Interviewer: The target is the iron transporter FeoA from Bacillota: MSNLAQIKVGEMARIKTIETDSGMKRRLWDLGMTKGTLIEVVQASPSGDPVAYRVRGTIIAIRNCDAAKIQVVAKGVEMDD

The starting minibinder is: SLASINAWLNFGDLILQGPDEIAKKVRKAAKKVKKAVKKAKKDPKKLRKALKKLKKVLRKAIKAYEAFPDGPPIAGAPPPDLIKFFKDFIKFLN

Structure prediction before any mutation:
Amino acid sequence: MSNLAQIKVGEMARIKTIETDSGMKRRLWDLGMTKGTLIEVVQASPSGDPVAYRVRGTIIAIRNCDAAKIQVVAKGVEMDD
Amino acid sequence: SLASINAWLNFGDLILQGPDEIAKKVRKAAKKVKKAVKKAKKDPKKLRKALKKLKKVLRKAIKAYEAFPDGPPIAGAPPPDLIKFFKDFIKFLN
């Protein structure tokens, strides 16, 4: 199991749990980041932080410190929940 | 370099979507820089002028987003993530 910050540009993962603070968790949830949701890593900022992700067709920028608190299952690795 | 400027502009285009008025002003200034980059060999003065304007708009955007660090987003933008990007972009332009 990996966190979202470890997923490479161009790869996909499915959300398992969001372990950010409650305010950020609610905001990410409102933006469509719920358990089982597919997320694609689209592009990193030229500085490496934040990173842009695609969720349900929408682009969301997430700081690496927050992405590290989002647990995922990488799509290229076939794993059971 | 011009390729580096485009990388920053392209990332900004990606994340500054939507109706937020601050984001719109940044996109407008970035569009002028993109046009000036295409003509930079023939008119480097236009590029320098557009970059100066972009820096001013980025600084204004940072200040505006810093005014609401704990409040709900007025225009849907997540202020800490955008502020980080804008500050890094200004640092690159300096």

Designer: Every structure and binding outcome here comes from computation, not from experiment.

Interviewer: What does F11S, in the binder's first helix, do to affinity for the target?

Designer: It sharply reduces predicted affinity. The binder's Phe11 lies against the target's Gln43, Ala44, Ser45, Pro46, Pro50, Val51 and Ala52, a loop and its flanking strands. With serine, no reliable bound arrangement emerges, probably because a small polar group cannot cover that surface. The start remains the running best.

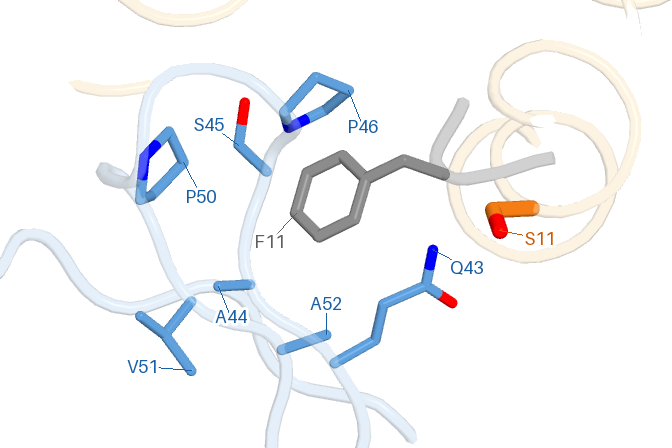
F11S laid onto the earlier pose, with the old side chain gray, the new one orange and target residues, including Gln43, Pro46 and Pro50, blue. Throughout, dashed lines are the polar contacts of just the one model drawn; the text counts only contacts that most of the models share.

Interviewer: Would F11Y tighten or loosen the grip on the target?

Designer: Likely neither, the predictions say. Tyrosine keeps most of the ring's contacts and hydrogen bonds to the target backbone at Pro50 and Ala52. The binder's Asp81 also gains contact with target Ile62 and a hydrogen bond to the Arg63 backbone. These additions bring no clear benefit, so Phe11 stays.

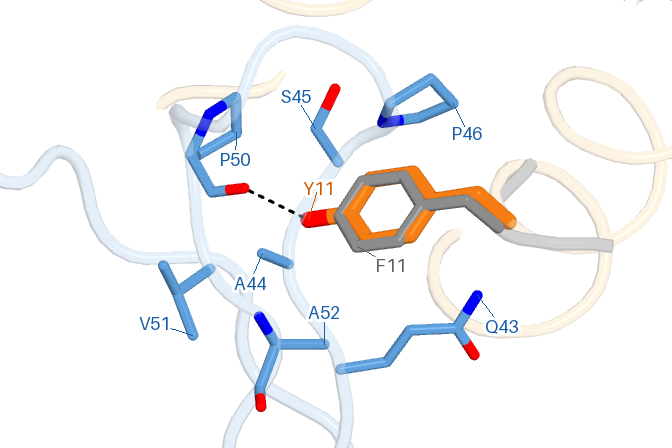
F11Y beside target Gln43, Pro46, Pro50 and Ala52.

Interviewer: Sort F85D, in the binder's fourth helix, into one of three bins: stronger binder, weaker binder, or no change.

Designer: A far weaker binder, as modelled. The binder's Phe85 rests on target Pro50, and with aspartate the candidate has no dependable placement on the target. A charged group is presumably a poor partner for proline's nonpolar ring.

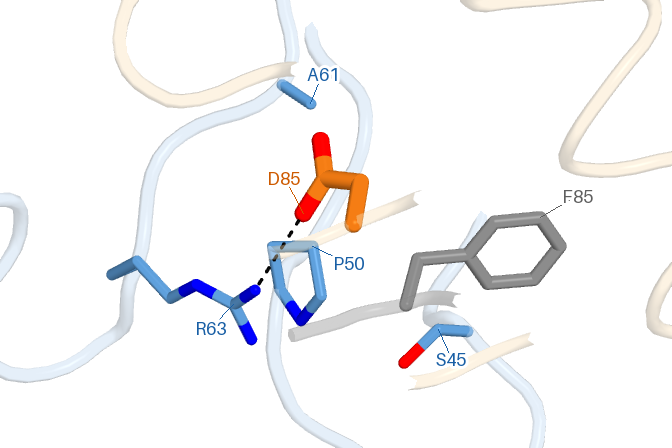
F85D with target Ser45, Pro50, Ala61 and Arg63.

Interviewer: What happens to affinity when D81A is introduced into that same helix?

Designer: Predicted affinity rises greatly, and this candidate becomes the running best. The binder's Asp81 forms a salt bridge with target Arg27 and touches Arg63, whereas alanine nestles against target Pro50, Ala61 and Ile62. In the binder's loop, the Pro69 backbone now hydrogen bonds to target Arg27, Pro73 meets that arginine, and Pro78 reaches target Met24, though binder Leu14 leaves target Val42. A close nonpolar fit seems worth more here than the salt bridge.

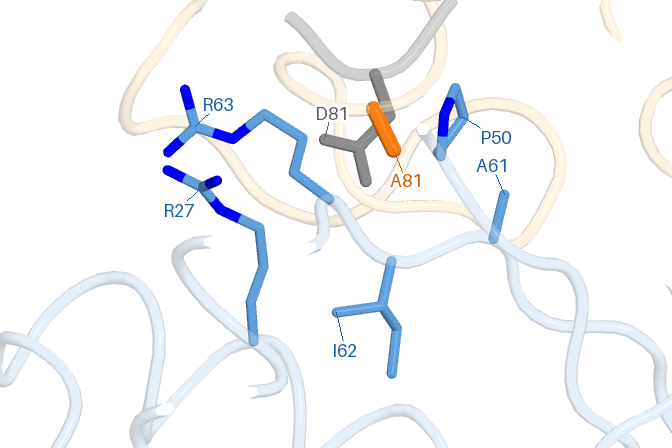
D81A among target Arg27, Pro50, Ala61, Ile62 and Arg63.

Interviewer: With Ala81 carried forward, what does F85G do to affinity?

Designer: It reduces computed affinity. Glycine only grazes target Pro50, where phenylalanine offers a broad ring. The lost contact is a likely cause, and glycine's flexibility may also unsettle the binder's helix. Phe85 stays.

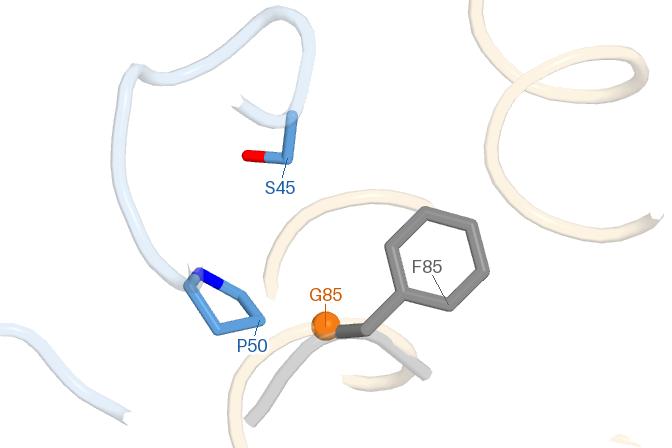
F85G near target Ser45 and Pro50.

Interviewer: Would I74V, in the binder's loop, tighten or loosen the grip?

Designer: Neither is expected. Isoleucine makes no lasting contact with the target here, nor does the shorter valine. Binder Ala77 gains contact with target Ala61 while binder Trp8 loses target Ser47, and the running best is unchanged.

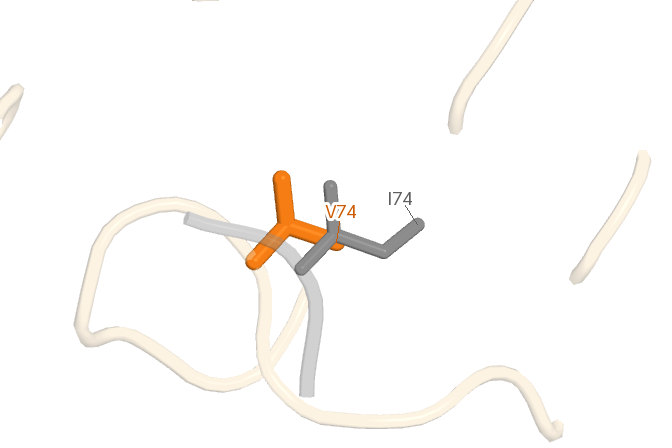
I74V, with no target residue close enough to draw.

Interviewer: Where does A81R belong: stronger, weaker, or no change?

Designer: Much weaker, by prediction. Arginine hydrogen bonds to the backbone of target Ala61 and touches Arg63, but gives up alanine's contacts with Pro50 and Ile62 and puts a positive charge near target Arg27. Binder Pro69 also loses its hydrogen bond to that residue. Bulk and repulsion probably both contribute.

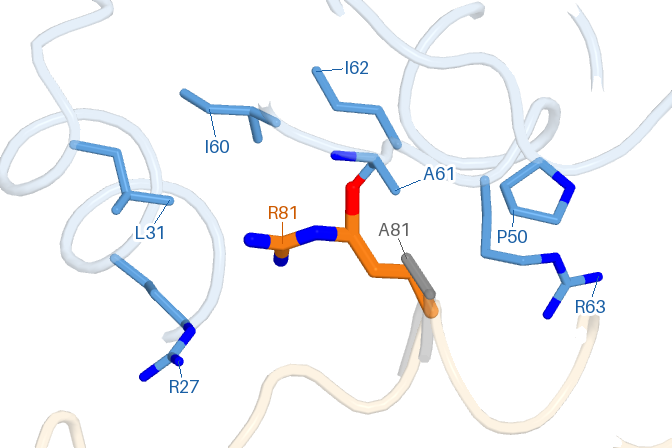
A81R with target Arg27, Pro50, Ala61, Ile62 and Arg63.

Interviewer: What happens to affinity with A81L?

Designer: Modelled affinity falls steeply. Leucine still meets target Pro50 and Ala61, but trades Ile62 for Arg63. Binder Leu14 regains target Val42, while binder Ile15 loses target Ala61 and binder Pro69 loses its hydrogen bond. Since aspartate, arginine and leucine all fare far worse than alanine, small size appears to matter, and being nonpolar is not enough. Ala81 stays.

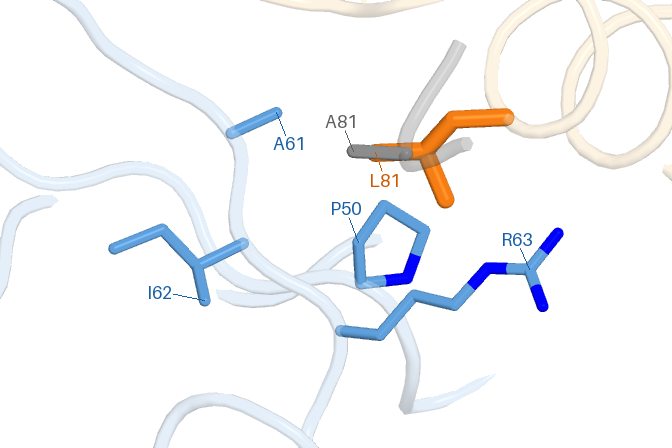
A81L beside target Pro50, Ala61, Ile62 and Arg63.

Interviewer: What does the loop mutation A77L do to affinity?

Designer: It leaves predicted affinity about where it is. The binder's Ala77 has no persistent target contact, and leucine merely brushes target Ile59, while binder Pro73 slips off target Arg27. The extra nonpolar surface apparently finds little to cover, and the mutation is not kept.

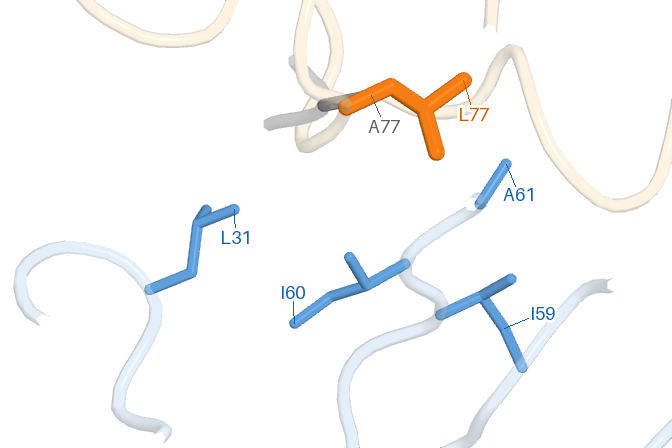
A77L near target Leu31, Ile59, Ile60 and Ala61.

Interviewer: Would F11V tighten or loosen the grip?

Designer: Loosen it, according to the predictions. Valine retains target Gln43, Ser45 and Pro46 but loses Ala44, Pro50, Val51 and Ala52. The binder's Pro69 and Pro79 also let go of target Arg27. A short, branched side chain seems unable to span the patch that a ring covers.

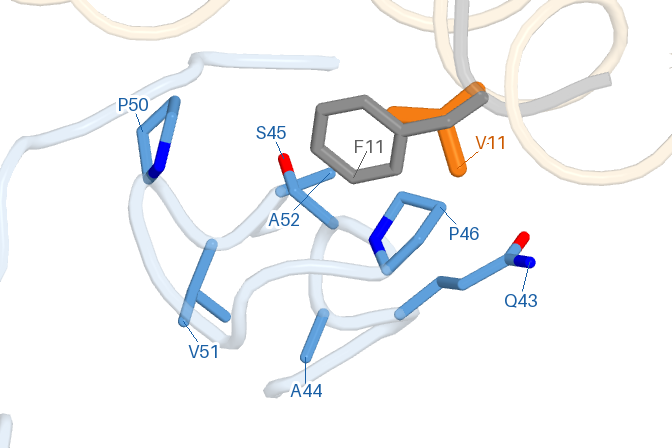
F11V with target Gln43 through Pro46 and Pro50 through Ala52.

Interviewer: Which bin takes F11L: stronger, weaker, or no change?

Designer: Weaker, as computed. Leucine touches target Gln43, Ala44 and Ser45 but misses Pro46 and the stretch from Pro50 to Ala52. Among the replacements, only tyrosine matches phenylalanine, which suggests that this surface prefers a flat aromatic ring. The binder keeps Phe11.

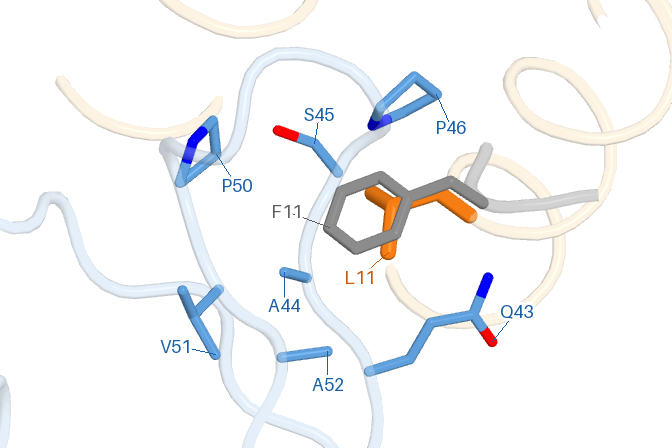
F11L beside target Gln43, Ala44, Ser45, Pro46 and Pro50.

Interviewer: What happens to affinity when K46E goes into the binder's third helix?

Designer: Predicted affinity holds steady. Neither lysine nor glutamate keeps in contact with the target, which may be why reversing the charge matters so little. Binder Trp8 loses target Ser47 at no evident cost, and the running best stands.

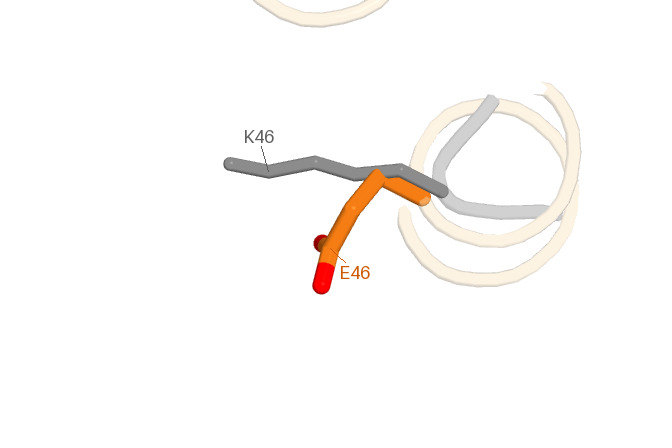
K46E, with no target residue near enough to show.

Interviewer: What does D70E, in the binder's loop, do to affinity?

Designer: It leaves computed affinity essentially alone. The binder's Asp70 forms a salt bridge with target Arg27, whereas the longer glutamate hardly meets it, and binder Pro79 loses contact with that arginine too. The bridge may contribute little, as often happens when water competes for charged groups. Asp70 stays.

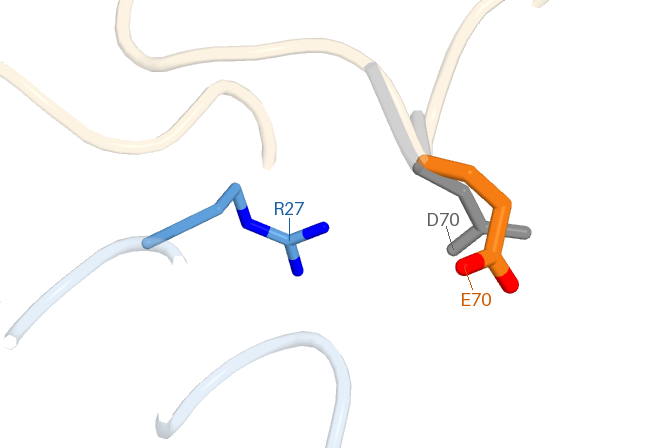
D70E with target Arg27.

Interviewer: Would F85A tighten or loosen the grip?

Designer: It is expected to loosen it. Alanine still sits against target Pro50, so the contacts alone do not explain the drop. A methyl group plausibly covers less of the proline than a ring does, which fits the losses with glycine and aspartate as well. The binder keeps Phe85.

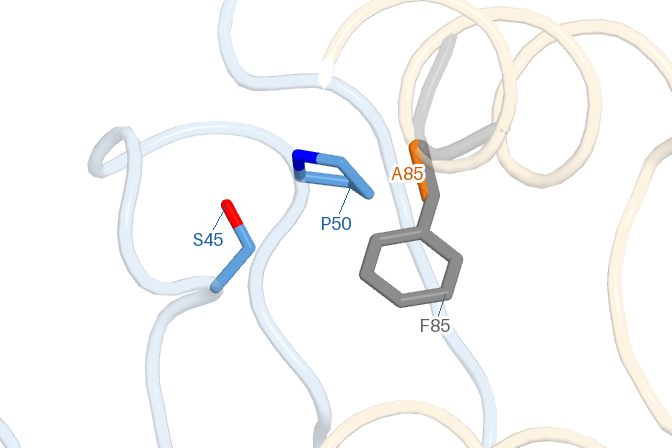
F85A beside target Ser45 and Pro50.

Interviewer: Sort G76N: stronger binder, weaker binder, or no change.

Designer: No real change is predicted. Gly76, in the binder's loop, skims target Leu31, Ile59 and Ile60, and asparagine skims only Leu31. Binder Trp8 loses target Ser47. The new amide finds no hydrogen bond partner on the target, and the mutation is not carried forward.

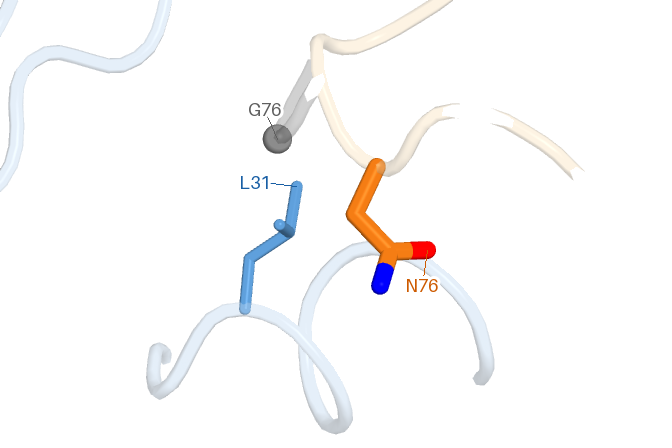
G76N near target Leu31.

Interviewer: What happens to affinity when A77S is introduced?

Designer: Predicted affinity rises, making this candidate the running best. Where alanine has no stable contact, serine settles against target Ala61 and hydrogen bonds to its backbone. Target Arg27 changes partners, leaving binder Pro69 and Pro73 for a hydrogen bond to the Gly76 backbone and contact with Pro78. Binder Trp8 loses target Ser47. Since leucine brings no gain here, the small hydroxyl probably helps by anchoring the loop.

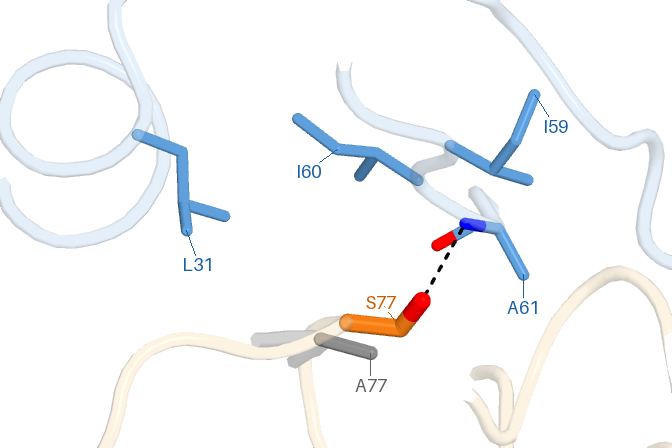
A77S near target Leu31, Ile59, Ile60 and Ala61.

Interviewer: Which candidate is best overall?

Designer: The one carrying D81A+A77S, predicted to bind far better than the start, with a confidently modelled interface. Its sequence is: SLASINAWLNFGDLILQGPDEIAKKVRKAAKKVKKAVKKAKKDPKKLRKALKKLKKVLRKAIKAYEAFPDGPPIAGSPPPALIKFFKDFIKFLN

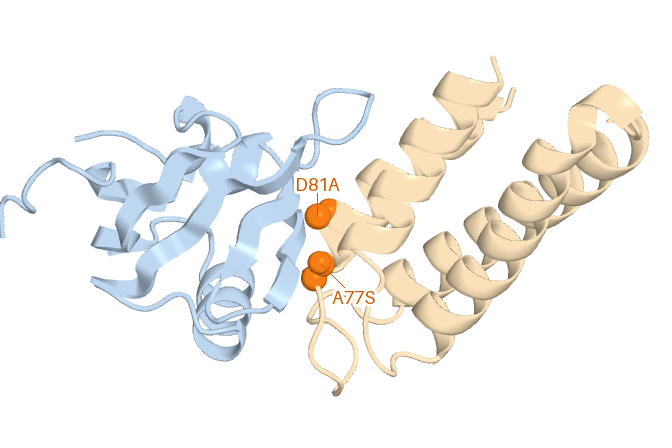
The whole final complex, with the target pale blue, the binder pale orange and the side chains from D81A+A77S as orange spheres.

Interviewer: What does this target want from a binder?

Designer: The predictions favor an aromatic ring at binder position 11, phenylalanine or tyrosine, across the target's surface from Gln43 to Ala52, and phenylalanine at 85 against target Pro50. They favor a small alanine at 81, fitted against target Pro50, Ala61 and Ile62, and serine at 77 to hydrogen bond with the target's Ala61 backbone.

Around these, binder Trp8, Leu14 and Ile15 supply nonpolar contacts, the binder's loop backbone holds target Arg27, and binder Asp88 hydrogen bonds to target Ser47, though no candidate isolates their worth. The mutations at binder positions 46, 70, 74 and 76 make little predicted difference. The predictions argue against removing the ring at 11 or 85, and against bulk or charge at 81, even when that charge offers a salt bridge.